# Mutating an antibody Fv against a DUF7455 domain-containing protein

The target is a DUF7455 domain-containing protein from Actinomycetes: MPDIATTPPISLPLTASDRCDRCGAAAKVRAVLPNGGELLFCRHHFNEHEARLVEMQATVDQSAGELV

The starting Fv, numbered sequentially along each chain: VH: EVQLQQSGAELVRAGSSVKMSCKASGYTFTDYIMNWVKQRPGQGLEWIGYILTASGRTKYNEKFKGKTTLTVDKSSSTAYMQLRSLTSEDSAVYFCARGPDLLDPGELDYWGQGTTLTVSS VL: DISMTQGTSSLSARLGDRVTISCRASQDISNDLNWYQQKPDGTVSLLIYYASKLQSGVPSRFSGSGSGTDYSLTISTLEQEDIATYFCQQAYALPYTFGGGTKLEIK

A model of the two together, with the target as the first chain:
Amino acid sequence: MPDIATTPPISLPLTASDRCDRCGAAAKVRAVLPNGGELLFCRHHFNEHEARLVEMQATVDQSAGELV
Amino acid sequence: EVQLQQSGAELVRAGSSVKMSCKASGYTFTDYIMNWVKQRPGQGLEWIGYILTASGRTKYNEKFKGKTTLTVDKSSSTAYMQLRSLTSEDSAVYFCARGPDLLDPGELDYWGQGTTLTVSS
Amino acid sequence: DISMTQGTSSLSARLGDRVTISCRASQDISNDLNWYQQKPDGTVSLLIYYASKLQSGVPSRFSGSGSGTDYSLTISTLEQEDIATYFCQQAYALPYTFGGGTKLEIK
């Protein structure tokens, strides 16, 4: 199990009440922007924004339901 | 044709609360971020916070946490700002302003006309 | 918080003059700097974003320049309708912050 002895995700796991900031569906991915802002995405809208998030060096955390 | 129409001027007593509105038209409301900005004479402009209109999630300037609540009604394309426990320091013009991009919300490309709040003793 | 300083709170210039308004950030903001115009009636509009990009519909006499901590807004040929207060604003880090404004008057 990987771990956590390293740097764990910064935030709490996502729950059913966490909504995608693009469409309002259940969120699956958390992205922390360099400016300190936070976005939550469903899988579809994360995929749609992934290239830009990588380019800007956002920190991506696929918590809730994302178990190894 | 993008328009942000804000509610009218308010005269309220210290200690009370007020809720002002910003109705958006000419674009898909949930595709954009709504910011709020305070302008006091001699104090310049202060960013209050934004609301992510599709989810209702908010981010506040720490200075305004506890003072301010931002909400939206997606069905009417309207953003709201409530201010509580009003004091004379809250007397100002308040603007709503649109952020054009979920990933870059601080570029405020269209502004409402402003709502003047006067807090009396 | 990143503080934004506009060195001049008020400027007077003649019609046709070249006018430059300065803005300094307390740290490097990597060109994430916007300029706004507030007309005397209170109307606010975006002029320049990302330090140098002209917003759609803004006359080409407006331009922005700078990098790092030092930024400028230039009006190449001042017109009567440019009487306004000009604000810079950083969008690099939350909370977003504005300069104190520069009021431009025609003398």

All structures and binding outcomes described here are computed predictions, not measurements.

## VH L52N, S55F and D101F with VL A93N

In the starting template, VH L52 rests against target D21 and L39, while VH S55 contacts target R19 and hydrogen-bonds to D21. VH D101 forms a salt bridge with target R52, and VL A93 grazes target N35.

The predicted effect of mutating all four is negative, so the template stays. The variant cannot be placed on the target with confidence. Losing the polar partners of two charged target residues may contribute, but no single mutation can be blamed.

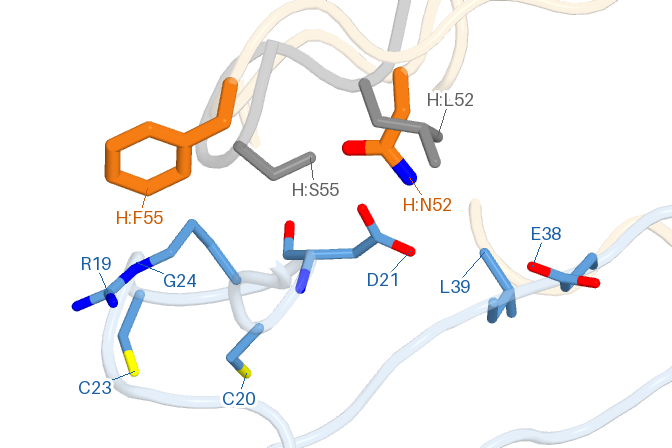
VH S55F and L52N near target R19, D21 and L39, with old side chains in gray, new ones in orange and target residues in blue. The close-ups each come from a single predicted structure, whose polar contacts are dashed; the text follows the consensus of the predictions, so the two can differ.

## VL D32Y and A93L

VL D32, in CDR-L1, has no stable contact with the target. VL A93, in CDR-L3, only just reaches target N35.

Together the mutations have a positive predicted effect, and this variant becomes the template. VL Y32 still makes no stable contact, but VL L93 now packs against target N35. The longer side chain probably fills space that alanine leaves open, although this pair alone cannot separate the two contributions.

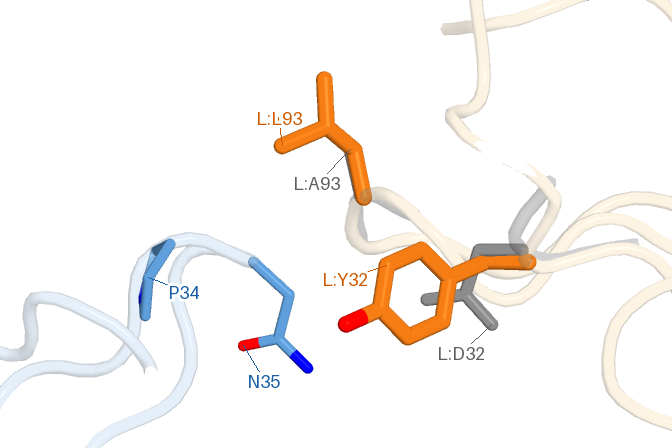
VL A93L and D32Y, shown with target P34 and N35.

## VH D104E and P105D with VL Y92F and L94F

Neither VH D104 nor P105, both in CDR-H3, touches the target consistently. In CDR-L3, VL Y92 brushes target N35, while VL L94 packs against it and shares a backbone-to-backbone hydrogen bond with it.

The predicted effect is positive, and all four mutations join the template. VL F94 keeps both interactions and extends its packing to target G37, plausibly because a flat ring can lie close against glycine. VH E104 lightly touches target R52 and M56, while VH D105 and VL F92 add no contacts. Nearby, VH D101 switches its salt bridge from target R52 to R22. Any of these changes could contribute to the gain.

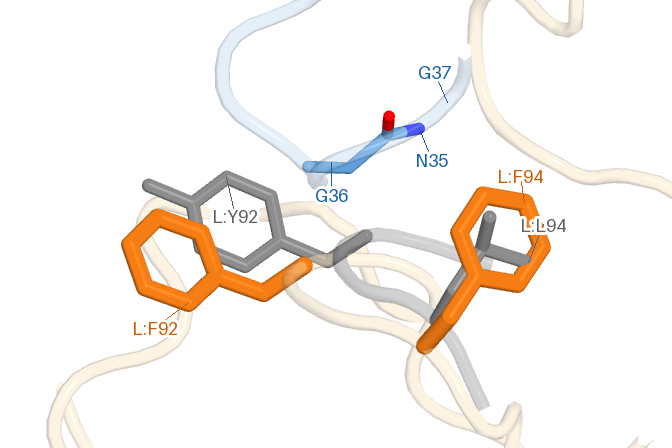
VL L94F and Y92F beside target N35, G36 and G37.

## VH L102W

VH L102, in CDR-H3, sits against the hydrophobic target residues L39 and F41. Tryptophan puts a much larger, rigid ring system in its place.

This has a negative predicted effect, and leucine stays. VH W102 contacts target D21, R22, F41 and H49 but misses L39. VH L103 picks up target F41, and the VH D101 salt bridge moves from target R22 back to R52. The ring seems to fit poorly in leucine's site, rearranging its neighbors.

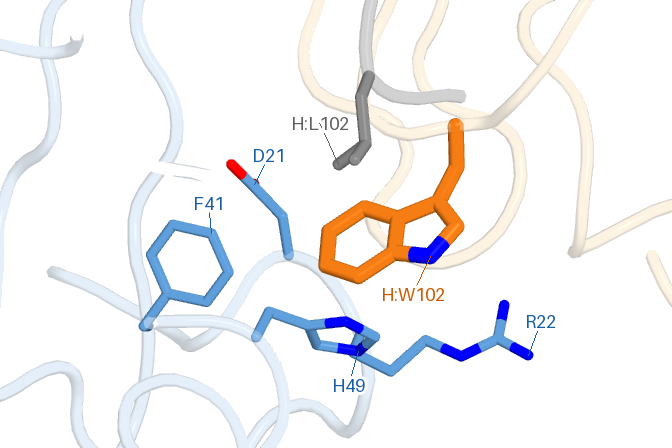
VH L102W among target D21, R22, F41 and H49, with the template overlaid on the variant's pose.

## VH D31Y

VH D31, in CDR-H1, forms a salt bridge with target R22 in the starting design but only grazes it in the current template.

With tyrosine here, the predicted effect is negative and the template is unchanged. VH Y31 also grazes target R22, so the contacts do not explain the result. Aspartate may offer a longer-range attraction to arginine that neutral tyrosine lacks.

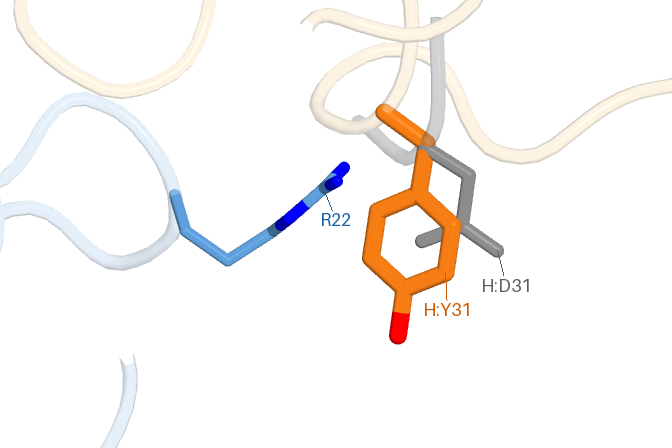
VH D31Y next to target R22.

## VL L93A

VL L93 packs against target N35. This mutation restores the original alanine while leaving VL Y32 in place.

The predicted effect is strongly negative, so leucine is retained. VL A93 makes only a glancing contact with target N35. A single reversion like this tests one member of an earlier group: it shows that leucine matters in the current template, probably through its packing.

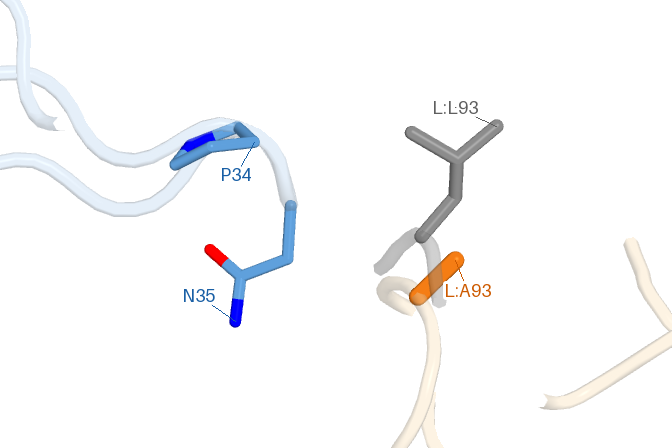
VL L93A beside target P34 and N35.

## VL F94W

VL F94 lies against target N35 and G37, with its backbone hydrogen-bonded to that of N35. Tryptophan keeps the position aromatic and adds a second ring.

The result is a large negative predicted effect, and phenylalanine remains. No reliable pose emerges from which to read new contacts. One possibility is that the larger side chain cannot fit while the two backbones stay close enough to bond.

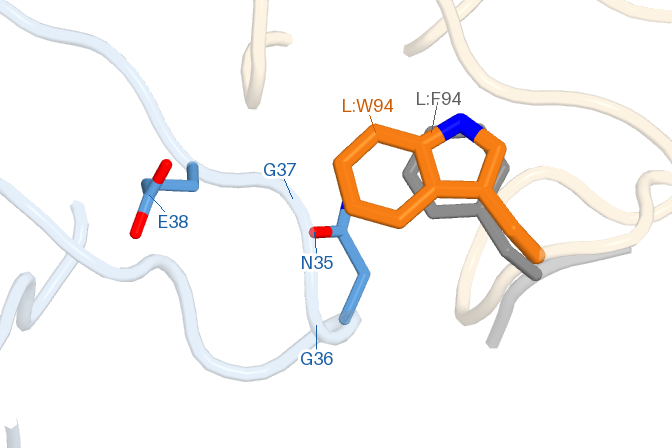
VL F94W near target N35, G36, G37 and E38, with the variant overlaid on the template's pose.

## VH Y50S and D101S

VH Y50, in CDR-H2, lightly touches target G37 and E38. VH D101 holds the salt bridge to target R22.

Changing both to serine has a strongly negative predicted effect, and neither mutation is kept. Both serines lack stable target contacts. VH L102 also loses target L39, while VH L103 gains F41. The missing charge pair and the missing tyrosine bulk are both plausible causes, and this variant cannot distinguish them.

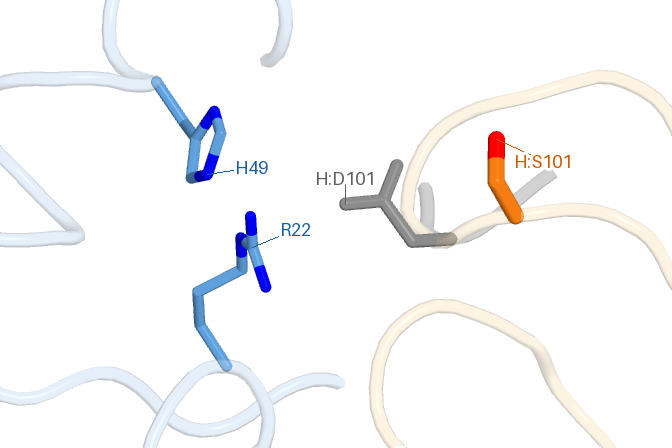
VH D101S, shown with target R22 and H49.

## VH E104D

VH E104 skims R52 and M56 on a target helix. Returning to aspartate preserves the charge and shortens the side chain by one methylene group.

The predicted effect is negative, so the template keeps glutamate. VH D104 still skims target R52 but no longer reaches M56. Reach appears to matter here, though such light contacts make the explanation tentative.

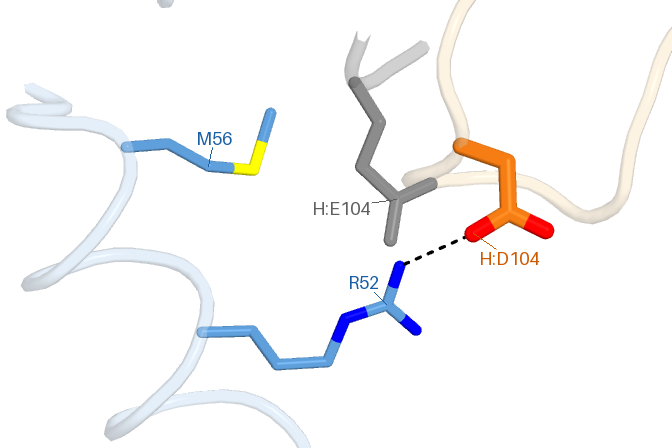
VH E104D alongside target R52 and M56.

## VH L52K, R57K, L102V and L103W

In CDR-H2, VH L52 packs against target D21. VH R57 forms salt bridges with target D21 and E38, hydrogen-bonds to the E38 backbone and rests on L40. In CDR-H3, VH L102 contacts target L39 and F41, while VH L103 grazes target L33.

For this set the predicted effect is strongly negative, and the template stands. New contacts are nevertheless plentiful. VH K52 bonds to target D21 and the E38 backbone, VH V102 packs against target L33, G37 and L39, and VH W103 spreads across target L39, F41 and the helix from H49 to M56.

However, VH K57 trades all of arginine's interactions for a salt bridge with target D18. VH S55 stops packing against target D21, and VH D101 comes close to that same acidic residue. These costs may outweigh the gains: like charges repel, and lysine cannot reproduce arginine's broad array of hydrogen-bond donors.

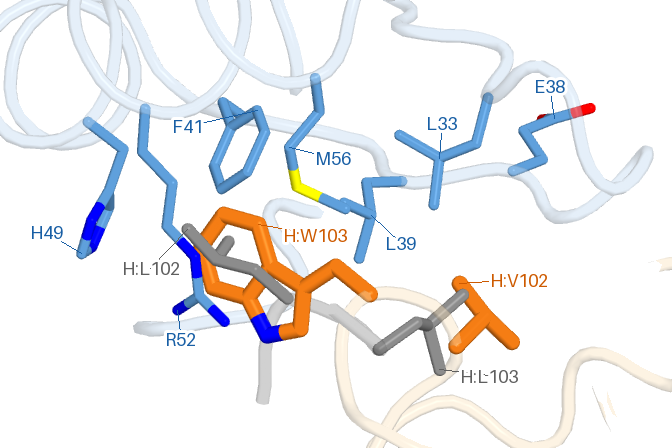
VH L103W and L102V among target L33, L39, F41, H49, R52 and M56.

## VH L52I, K59E and L102M with VL L93Q

VH L52 contacts target D21, VH K59 in CDR-H2 brushes target G36, and VH L102 sits on target L39 and F41. VL L93 packs against target N35.

A strongly negative predicted effect leaves the template as it is. VH I52 and VL Q93 keep their predecessors' partners, VH E59 loses contact, and VH M102 shifts to target L33, G37 and L39. The charge reversal at VH 59, the loss of target F41 or the added polarity at VL 93 could each be responsible.

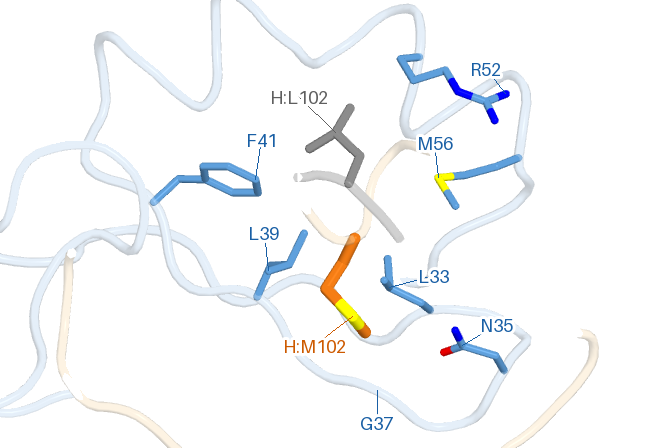
VH L102M, shown with target L33, G37, L39 and F41.

## VH L102F

Here phenylalanine alone replaces VH L102, the leucine resting on target L39 and F41.

The predicted effect is negative, and the mutation is dropped. VH F102 packs against target R22, F41 and H49. As with tryptophan, both the contact with target L39 and the salt bridge from VH D101 to target R22 disappear. The shared pattern suggests that aromatic rings settle differently here and disturb the neighboring charge pair.

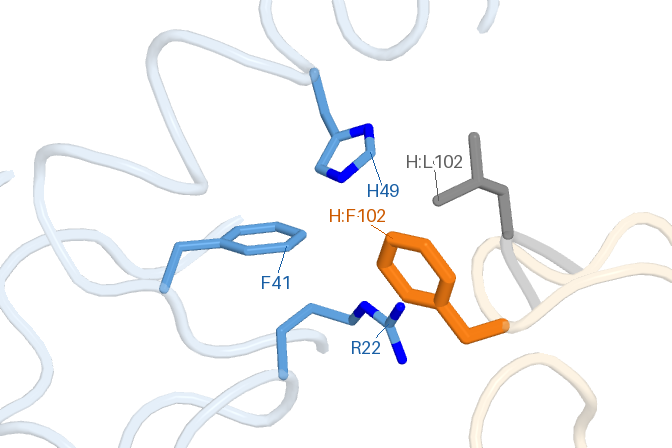
VH L102F near target R22, F41 and H49, with the template overlaid on the variant's pose.

## VH K59A and L102M with VL A91W and F94Y

VH K59 lightly touches target G36, and VH L102 packs against target L39 and F41. In CDR-L3, VL A91 grazes target N35, while VL F94 lies against target N35 and G37.

Combined, these mutations have a large negative predicted effect, and none is carried forward. VH A59 and VL W91 have no stable target contacts. VH M102 retains leucine's partners and adds target D21 and R22, while VL Y94 preserves phenylalanine's interactions. The contacts do not readily explain so large a drop, although bulk at VL 91 might distort the loop.

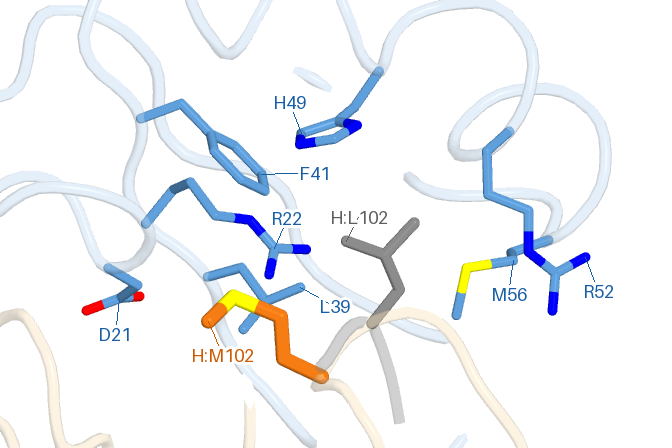
VH L102M amid target D21, R22, L39 and F41.

## VH D31Y, R57H and L103I with VL L93I

VH D31 and L103 make glancing contacts with target R22 and L33, respectively. VH R57 bridges target D21 and E38 and rests on L40, and VL L93 packs against target N35.

The variant's predicted effect is strongly negative, so the template is retained. VH H57 keeps target L40 and hydrogen-bonds to D21, but both salt bridges are gone. VH Y31 loses contact, VH I103 engages target H49, R52 and M56, and VL I93 stays on target N35. Replacing arginine with the shorter, mostly neutral histidine is a likely cost, though VH D31Y is also unfavorable alone.

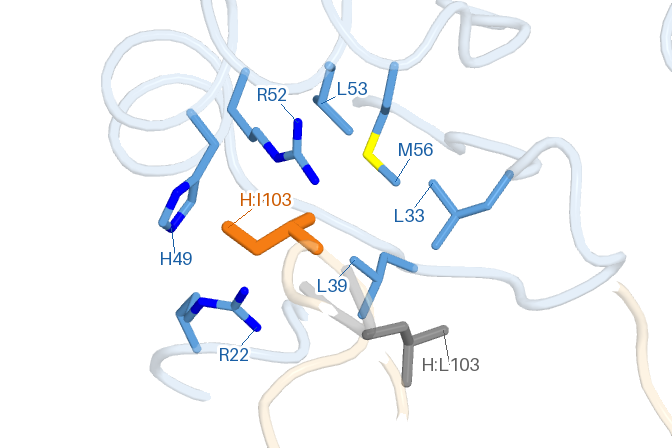
VH L103I, shown with target L33, H49, R52 and M56.

## VH A54L

VH A54, in CDR-H2, packs against target R22. Leucine extends this small side chain into a branched hydrocarbon.

The predicted effect is positive, and the variant becomes the template. VH L54 has the same partner, target R22. With no new partner to explain the gain, a reasonable inference is that leucine covers more of arginine's nonpolar stem.

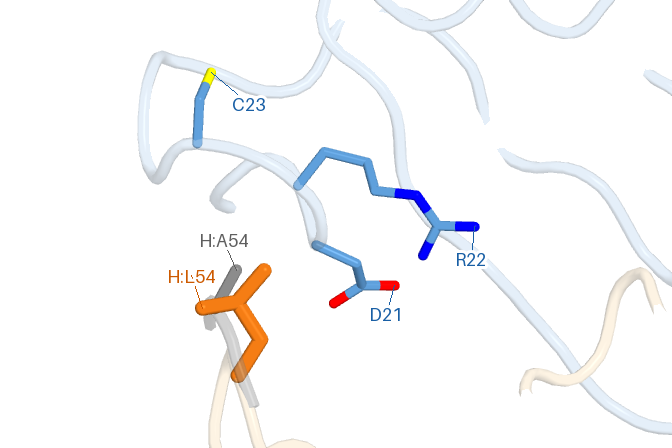
VH A54L beside target D21, R22 and C23.

## The resulting design

The best design overall is: VH: EVQLQQSGAELVRAGSSVKMSCKASGYTFTDYIMNWVKQRPGQGLEWIGYILTLSGRTKYNEKFKGKTTLTVDKSSSTAYMQLRSLTSEDSAVYFCARGPDLLEDGELDYWGQGTTLTVSS VL: DISMTQGTSSLSARLGDRVTISCRASQDISNYLNWYQQKPDGTVSLLIYYASKLQSGVPSRFSGSGSGTDYSLTISTLEQEDIATYFCQQAFLFPYTFGGGTKLEIK

It carries VH A54L, D104E and P105D together with VL D32Y, Y92F, A93L and L94F. Relative to the starting Fv, their combined predicted effect is strongly positive, and the interface is modelled with confidence.

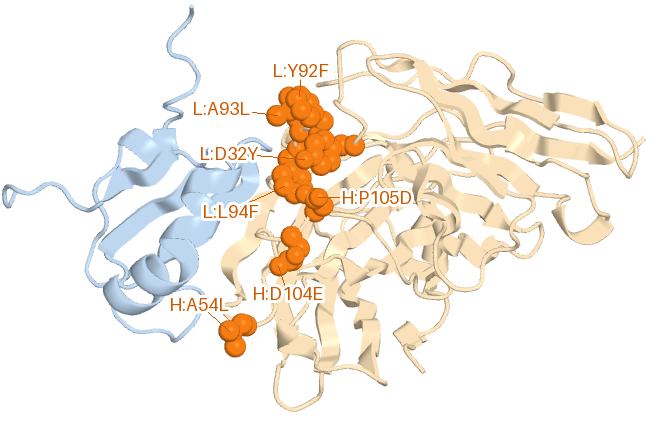
The whole final complex, with the target in pale blue, the Fv in pale orange and side chains that differ from the start as orange spheres.

## What this target wants from a binder

At target D21 and E38, the predictions favor arginine at VH 57, which pairs with both acids. Around it, VH L52 and S55 engage target D21, while VH Y50 and K59 hydrogen-bond to the target backbone at E38 and G36. These binder positions change only in groups, so their individual importance is inferred. Target R22 is best served by leucine at VH 54 for packing and, apparently, aspartate at VH 101 for a salt bridge.

The hydrophobic strand surface around target L39 favors leucine at VH 102. In the final model, VH L103 joins it and reaches the target helix, and at VH 104 glutamate is preferred to aspartate. Along target N35 to G37, the predictions favor leucine at VL 93 and phenylalanine at VL 94, with the backbone hydrogen bond to target N35 intact.

The predictions argue against aromatic rings at VH 102, tryptophan at VL 94, alanine at VL 93 and tyrosine in place of VH D31. They also disfavor the combinations that give up the salt bridges of VH R57, even when new contacts appear elsewhere.